The target is a histidine kinase from Bradymonadales, possibly just one domain of it.

Target sequence: MIEASELMTGNPERADVTDPLREVIRKLIELDVRHLPIVENNELVGMISDRDLQGLMVPDGSDLEVMRLSDPRFDQSVSSVMQGDVISVHPETNINDVIELMIDQKIGAVPVVDPITGTLVGIVSYVDVIREARDYFSGESVGAP

Starting minibinder: SQKEELEELLRYFDRESKKVENADDFFALIARMKEKMKKVNLSEDDEFEIIEAMLKLFRELYARMQSQ

Computed backbone of the complex, before any changes:
Amino acid sequence: MIEASELMTGNPERADVTDPLREVIRKLIELDVRHLPIVENNELVGMISDRDLQGLMVPDGSDLEVMRLSDPRFDQSVSSVMQGDVISVHPETNINDVIELMIDQKIGAVPVVDPITGTLVGIVSYVDVIREARDYFSGESVGAP
Amino acid sequence: SQKEELEELLRYFDRESKKVENADDFFALIARMKEKMKKVNLSEDDEFEIIEAMLKLFRELYARMQSQ
């Protein structure tokens, strides 16, 4: 059975809980990702996504990209907007449980944490799930219904 | 609009998923969906509706392979 440790991106990109929101937004753009785990001393303490940022954007027709980076509201720490009660899995969590969690919680990426220390060790996205399955099931018949 | 584009993608996926007969068909469909999603600037919530459909199909197929 495939486990989260086999699916995950190890040592994932992250932000610190004290990072200003401006730097977190810059990371999301530069890395071309929709989600970024937030840590404090390597322990997972939050998650931020495009959804969390929607309330901060004001689509008024101005040059929004320049205004967002220079606007003082983006000096606040990511902790002010992040999701602090983060849904996560462990390295030994099987692929079926990861899929069910993604569906039930409506999330496309799940952090993986060490069950003893709470340390962020990976992240599993729906792309990772599908890509890994391709490696396992390429050429397999899945049957007609 | 983004809503209309989402509905077109979901209808496309629903139609094409019924044609999946093997793993190669499934992964080809997923690759096409990812390319189509890149061309449409969907919100995270709208994108997840498509992701959810793909995950549900995958879960069904994976369960069949495990039971064999």

All structures and effects on binding here are a model's predictions, not measurements.

## Round 1

The binder receives A23->G, E44->P and E47->R. A23 touches the target's F137 and E140, E44 hydrogen-bonds to its H35 and S49 and pairs with R51, and E47 pairs with R34.

Predicted binding improves, and this becomes the baseline. G23 makes backbone hydrogen bonds to the target's F137 and E140, and P44 rests against D50, R51 and Q54. R47 forms a salt bridge with D50, which may offset its closeness to the positive R34. No single replacement can take the credit.

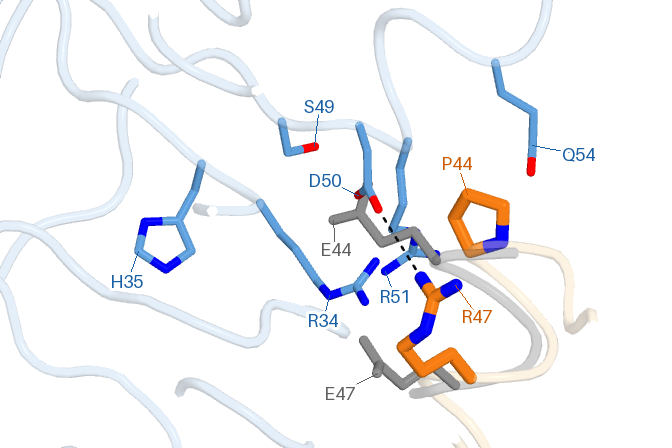
E44->P and E47->R near the target's R34, D50 and R51, with old side chains gray, new ones orange and target residues blue. Throughout, dashed lines are the polar contacts of just the one model drawn; only those that persist from model to model count as bonds in the text.

## Round 2

Next come L55->A and Q68->L. L55 sits against the target's M102, I103 and Y126, while Q68 hydrogen-bonds to its S141 backbone.

Relative to the baseline, the pair makes a far poorer predicted binder, which cannot be placed reliably. Alanine probably leaves a hydrophobic patch unfilled, though leucine also gives up the hydrogen bond of Q68.

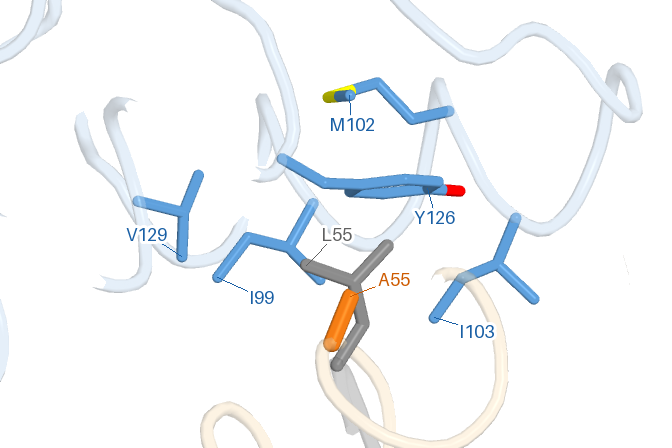
L55->A beside the target's M102, I103 and Y126.

## Round 3

L55->M changes the same leucine, and K56->F changes a lysine lying against the target's I103.

Computed affinity stands below the baseline's. Both new residues keep the old partners, so the contacts do not explain the loss. Flexible methionine may fit less snugly than leucine.

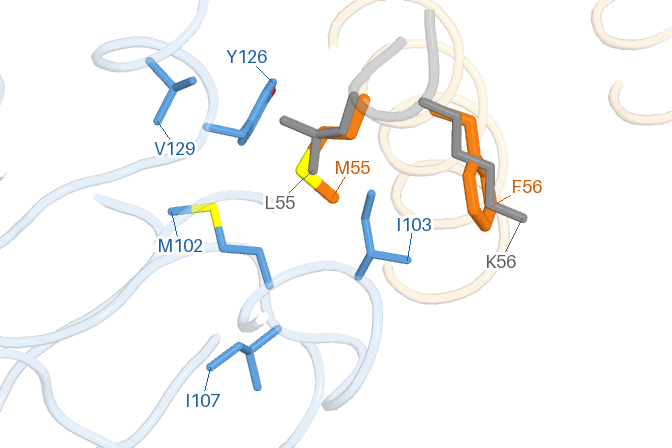
L55->M and K56->F with the target's M102, I103 and Y126.

## Round 4

The replacements are F48->W and E52->F. F48 leans on the target's K106 and I107, and E52 grazes I103 and K106.

When you put these into the binder, modelled affinity falls. W48 shifts toward the target's R34, R51, G108 and Y126 and hydrogen-bonds to D50, while F52 takes over K106 and I107. The binder's I30 loses the target's I130, so the added bulk may disturb the fit.

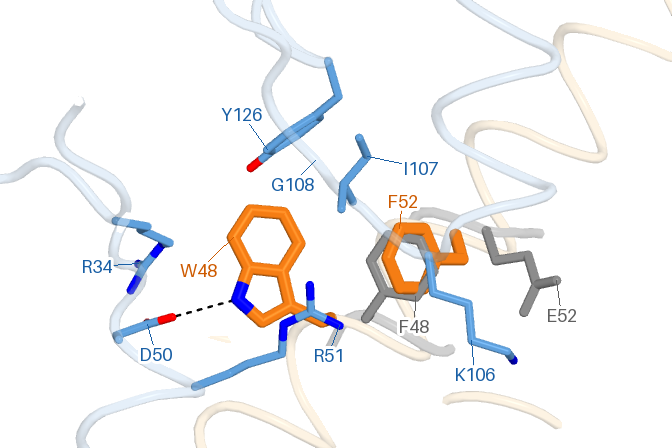
F48->W and E52->F among the target's D50, K106, I107 and Y126.

## Round 5

N22->S alters a loop residue skimming the target's E140, S141 and V142. D45->E alters one that pairs with its R51 and hydrogen-bonds to Q54.

Should the binder carry both, its affinity is expected to hold roughly steady, and the baseline stays. S22 remains peripheral, and E45 keeps the salt bridge, so the chemistry changes little.

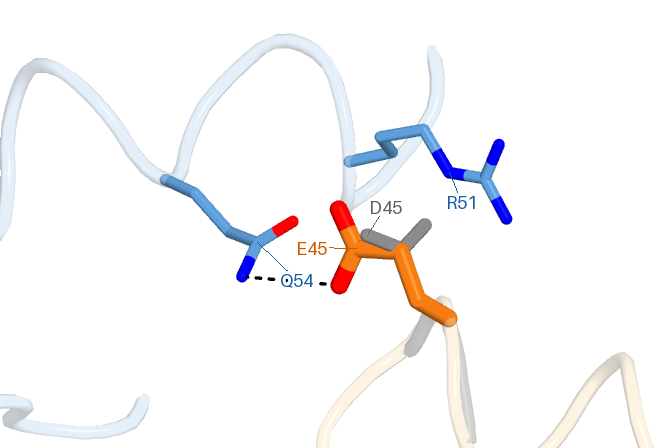
D45->E beside the target's R51 and Q54.

## Round 6

This round makes E21->R and F27->L. E21 shares a backbone hydrogen bond with the target's V142, and F27, in the binder's second helix, touches R134.

Predicted binding improves, giving a new baseline. R21 keeps the backbone bond, and L27 reaches the target's A133 as well as R134. The smaller leucine may settle better against this helix, although the charge reversal at position 21 could also contribute.

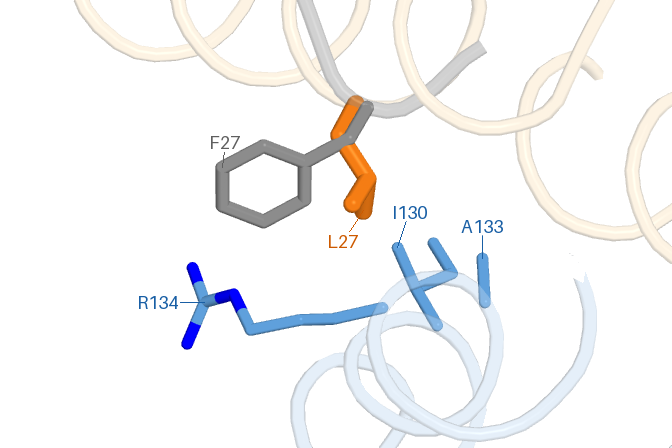
F27->L near the target's I130, A133 and R134.

## Round 7

P44->M, D45->E and I51->F all lie in the binder's third helix. P44 touches the target's R51 and Q54, D45 pairs with R51, and I51 meets Y126.

The three make a much poorer predicted binder than the baseline. M44 touches the target's D50 instead, E45 has no lasting partner, and F51 stays on Y126. Since round 5 tolerates E45, losing the rigid proline or adding the ring is the likelier cause.

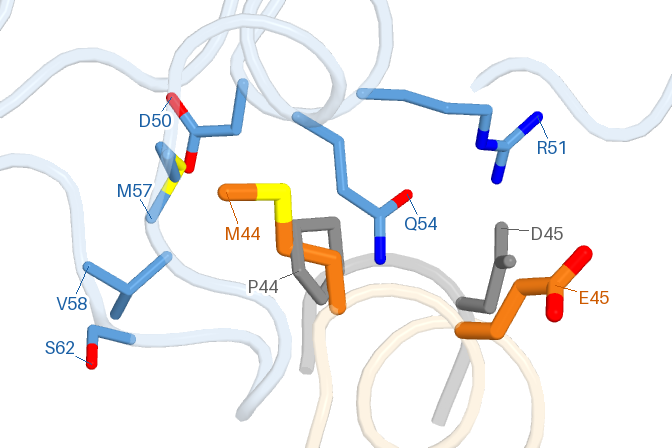
P44->M and D45->E near the target's D50, R51 and Q54.

## Round 8

K34->R changes a residue that only brushes the target's V127, and I51->K changes the isoleucine against its Y126.

Computed affinity stands far below the baseline's, and no dependable binding arrangement emerges. Lysine to arginine is conservative, so suspicion falls on the charge placed in a hydrophobic contact at position 51.

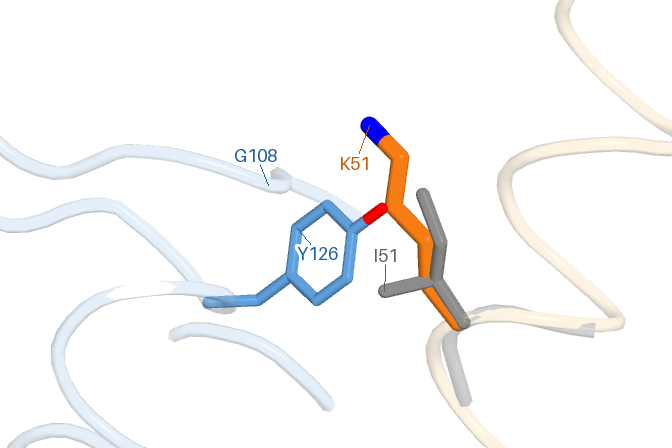
I51->K, laid onto the baseline's pose, with the target's G108 and Y126.

## Round 9

D45->E comes with E52->M and R59->H. D45 pairs with the target's R51, E52 touches I103, and R59 lies along I99 and E100, forming a salt bridge with the latter.

When you make these replacements, modelled affinity falls. E45 lacks a stable contact, and M52 is only loosely engaged. H59 touches the target's I99, E100 and I103 but, being shorter and mostly neutral, makes no salt bridge. Losing both ion pairs plausibly matters.

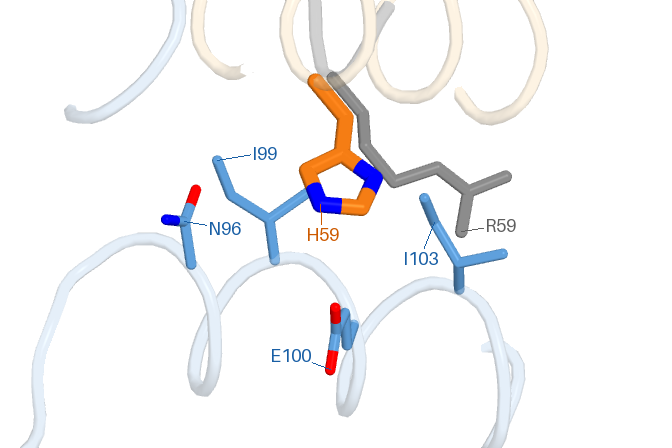
R59->H with the target's I99, E100 and I103.

## Round 10

I51->F is now combined with M54->I. I51 contacts the target's Y126, and M54 its I130.

Should the binder carry this pair, its affinity is expected to fall. Both positions keep their partners, but the binder's F58 loses the target's I130, as in round 7, which also has F51. The larger ring may displace the helix.

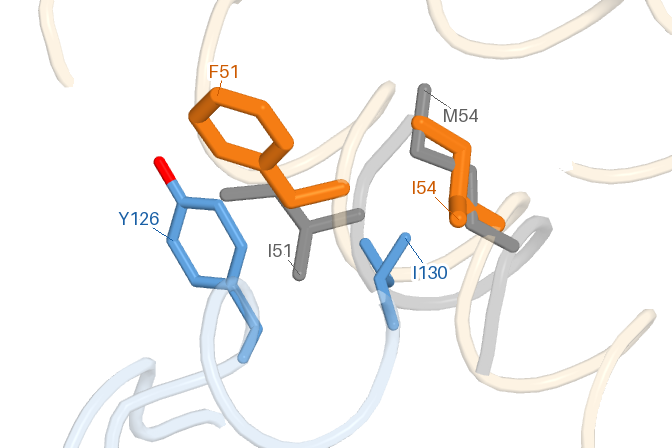
I51->F and M54->I beside the target's Y126 and I130.

## Round 11

Two leucines change, through L27->W and L55->I. L27 meets the target's A133 and R134, and L55 its M102, I103 and Y126.

Predicted binding suffers badly. I55 keeps the same partners, while W27 leaves A133 and contacts I130, R131 and R134. The binder's F26 and F58 both lose I130, suggesting that tryptophan crowds its neighbours.

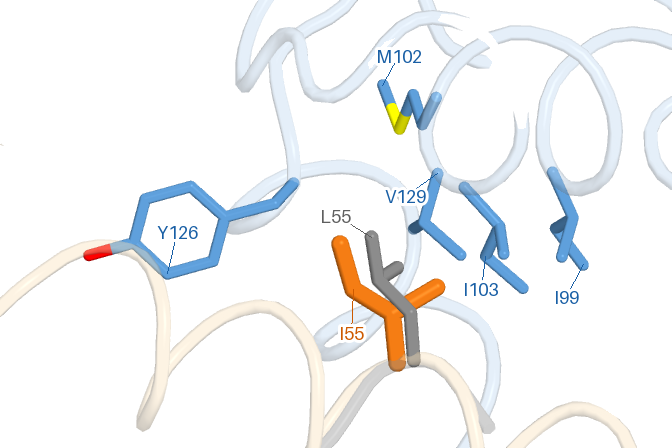
L55->I among the target's M102, I103 and Y126.

## Round 12

Here D45->E accompanies E52->L. D45 pairs with the target's R51, and E52 rests on its I103.

The result is a predicted binder about equivalent to the baseline, which is retained. E45 keeps the salt bridge and adds a backbone hydrogen bond to Q54, and L52 stays on I103. Position 52 apparently does not require a charge.

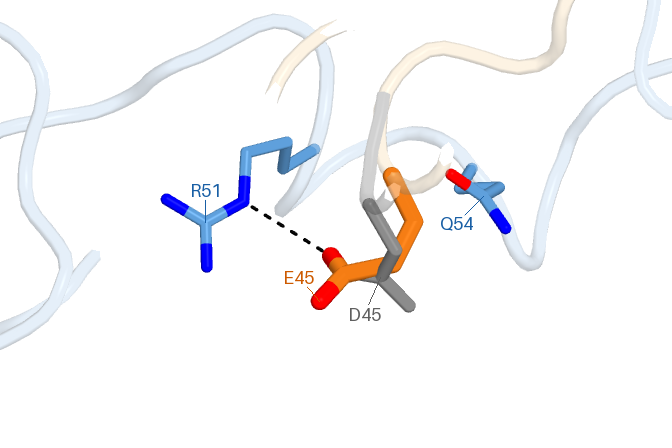
D45->E with the target's R51 and Q54.

## Round 13

K18->Y changes a first-helix residue that hardly reaches the target's P145. L55->I again changes the leucine against its M102, I103 and Y126.

Computed affinity stands below the baseline's. Y18 finds no regular partner, and I55 keeps those of leucine, but the binder's E52 and M54 lose hydrophobic contacts. Isoleucine branches close to the backbone and may suit this site less well, in keeping with round 11.

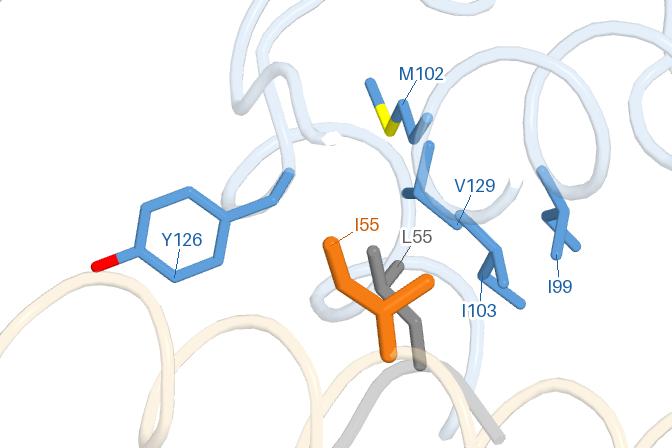
L55->I near the target's I99, M102, I103 and Y126.

## Round 14

The replacements are F26->Y and M65->A. F26 lies against the target's I130 and A133, and M65 against its Y136, F137 and E140.

When you put both in, modelled affinity rises, and they join the baseline. Y26 keeps the same partners, and A65 retains Y136 and F137 but not E140. The contacts offer no clear explanation, though alanine favors a helix and may allow a closer approach.

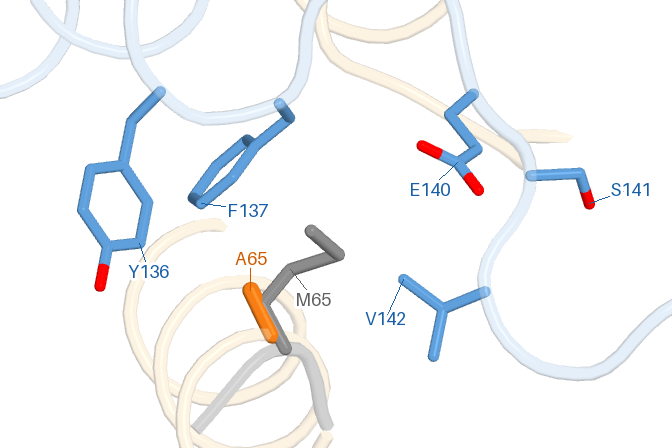
M65->A beside the target's Y136, F137 and E140.

## Round 15

Y26->N changes the ring against the target's I130 and A133, and K56->Y changes the lysine on its I103.

Should the binder carry these, its affinity is expected to fall sharply. N26 touches the target's F137 instead, and Y56 stays on I103. The binder's L27 loses A133, and G23 loses its backbone bond to F137. A small polar residue probably cannot do the ring's work, although an aromatic at position 56 also accompanies a loss in round 3.

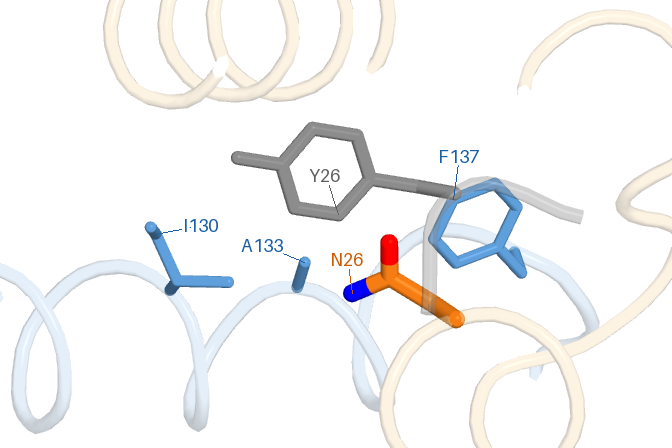
Y26->N near the target's I130, A133 and F137.

## Round 16

F48->T is paired with R59->N. F48 contacts the target's R51, K106 and I107, while R59 touches its I99 and pairs with E100.

Predicted binding suffers severely, and the binder's position becomes uncertain. Threonine offers far less nonpolar surface than phenylalanine and asparagine has no charge, so two anchors may be lost at once.

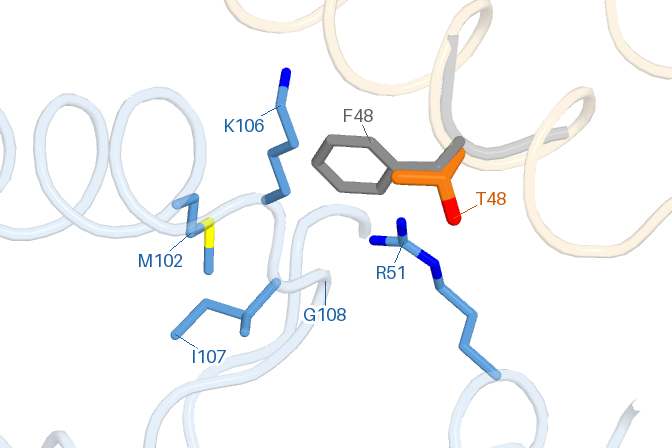
F48->T, laid onto the baseline's pose, with the target's R51, K106 and I107.

## Round 17

R59->N returns with D45->K. R59 pairs with the target's E100, and D45 pairs with its R51 and hydrogen-bonds to Q54.

Relative to the baseline, this makes a poorer predicted binder. N59 keeps I99 but loses the salt bridge, and K45 scarcely meets R51, whose positive charge it now shares. The milder decline suggests that F48->T contributes substantially in round 16.

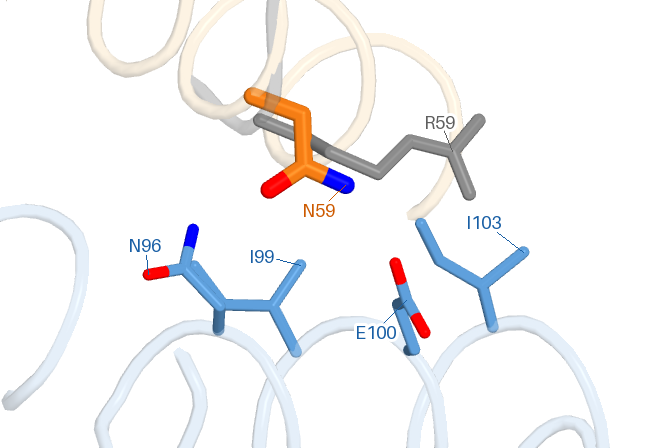
R59->N beside the target's I99 and E100.

## What the target wants

The best design comes from round 14 and also carries the replacements of rounds 1 and 6. It is predicted to bind far better than the start, with a confidently modelled interface.

Final sequence: SQKEELEELLRYFDRESKKVRNGDDYLALIARMKEKMKKVNLSPDDRFEIIEAMLKLFRELYARAQSQ

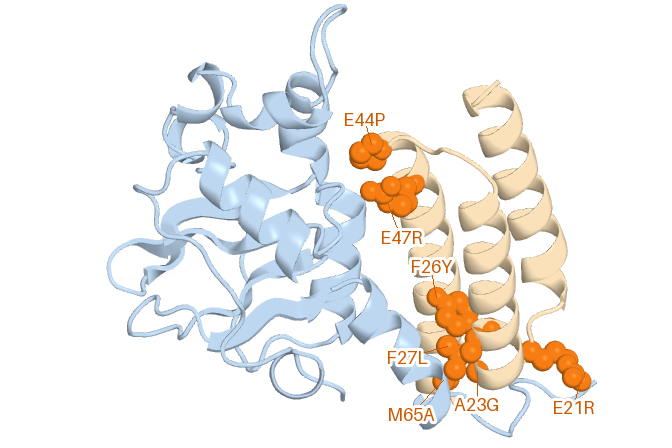
The final complex, with the target pale blue, the binder pale orange and side chains that differ from the start as orange spheres.

The predictions favor a closely fitted hydrophobic face on the binder's third helix: F48 against the target's K106 and I107, I51 against Y126, and L55 against M102, I103 and Y126. The binder's F58 and Y62, never varied, extend this face toward the target's I95 and F137. On the binder's second helix, an aromatic at 26 and leucine at 27 suit the target's I130, A133 and R134. Small residues at binder positions 23 and 65 fit beside the target's F137.

Around this core, the predictions favor complementary charges: an acid at binder position 45 for the target's R51, arginine at 47 for D50, and arginine at 59 for E100. The binder's P44 is also worth keeping.

Although replacements are never tested alone, the predictions argue against changing the binder's L55, against tryptophan at 27 or 48, and against small polar residues at 26 or 48. They likewise disfavor lysine or phenylalanine at 51, aromatics at 56, and giving up the salt bridges at 45 and 59.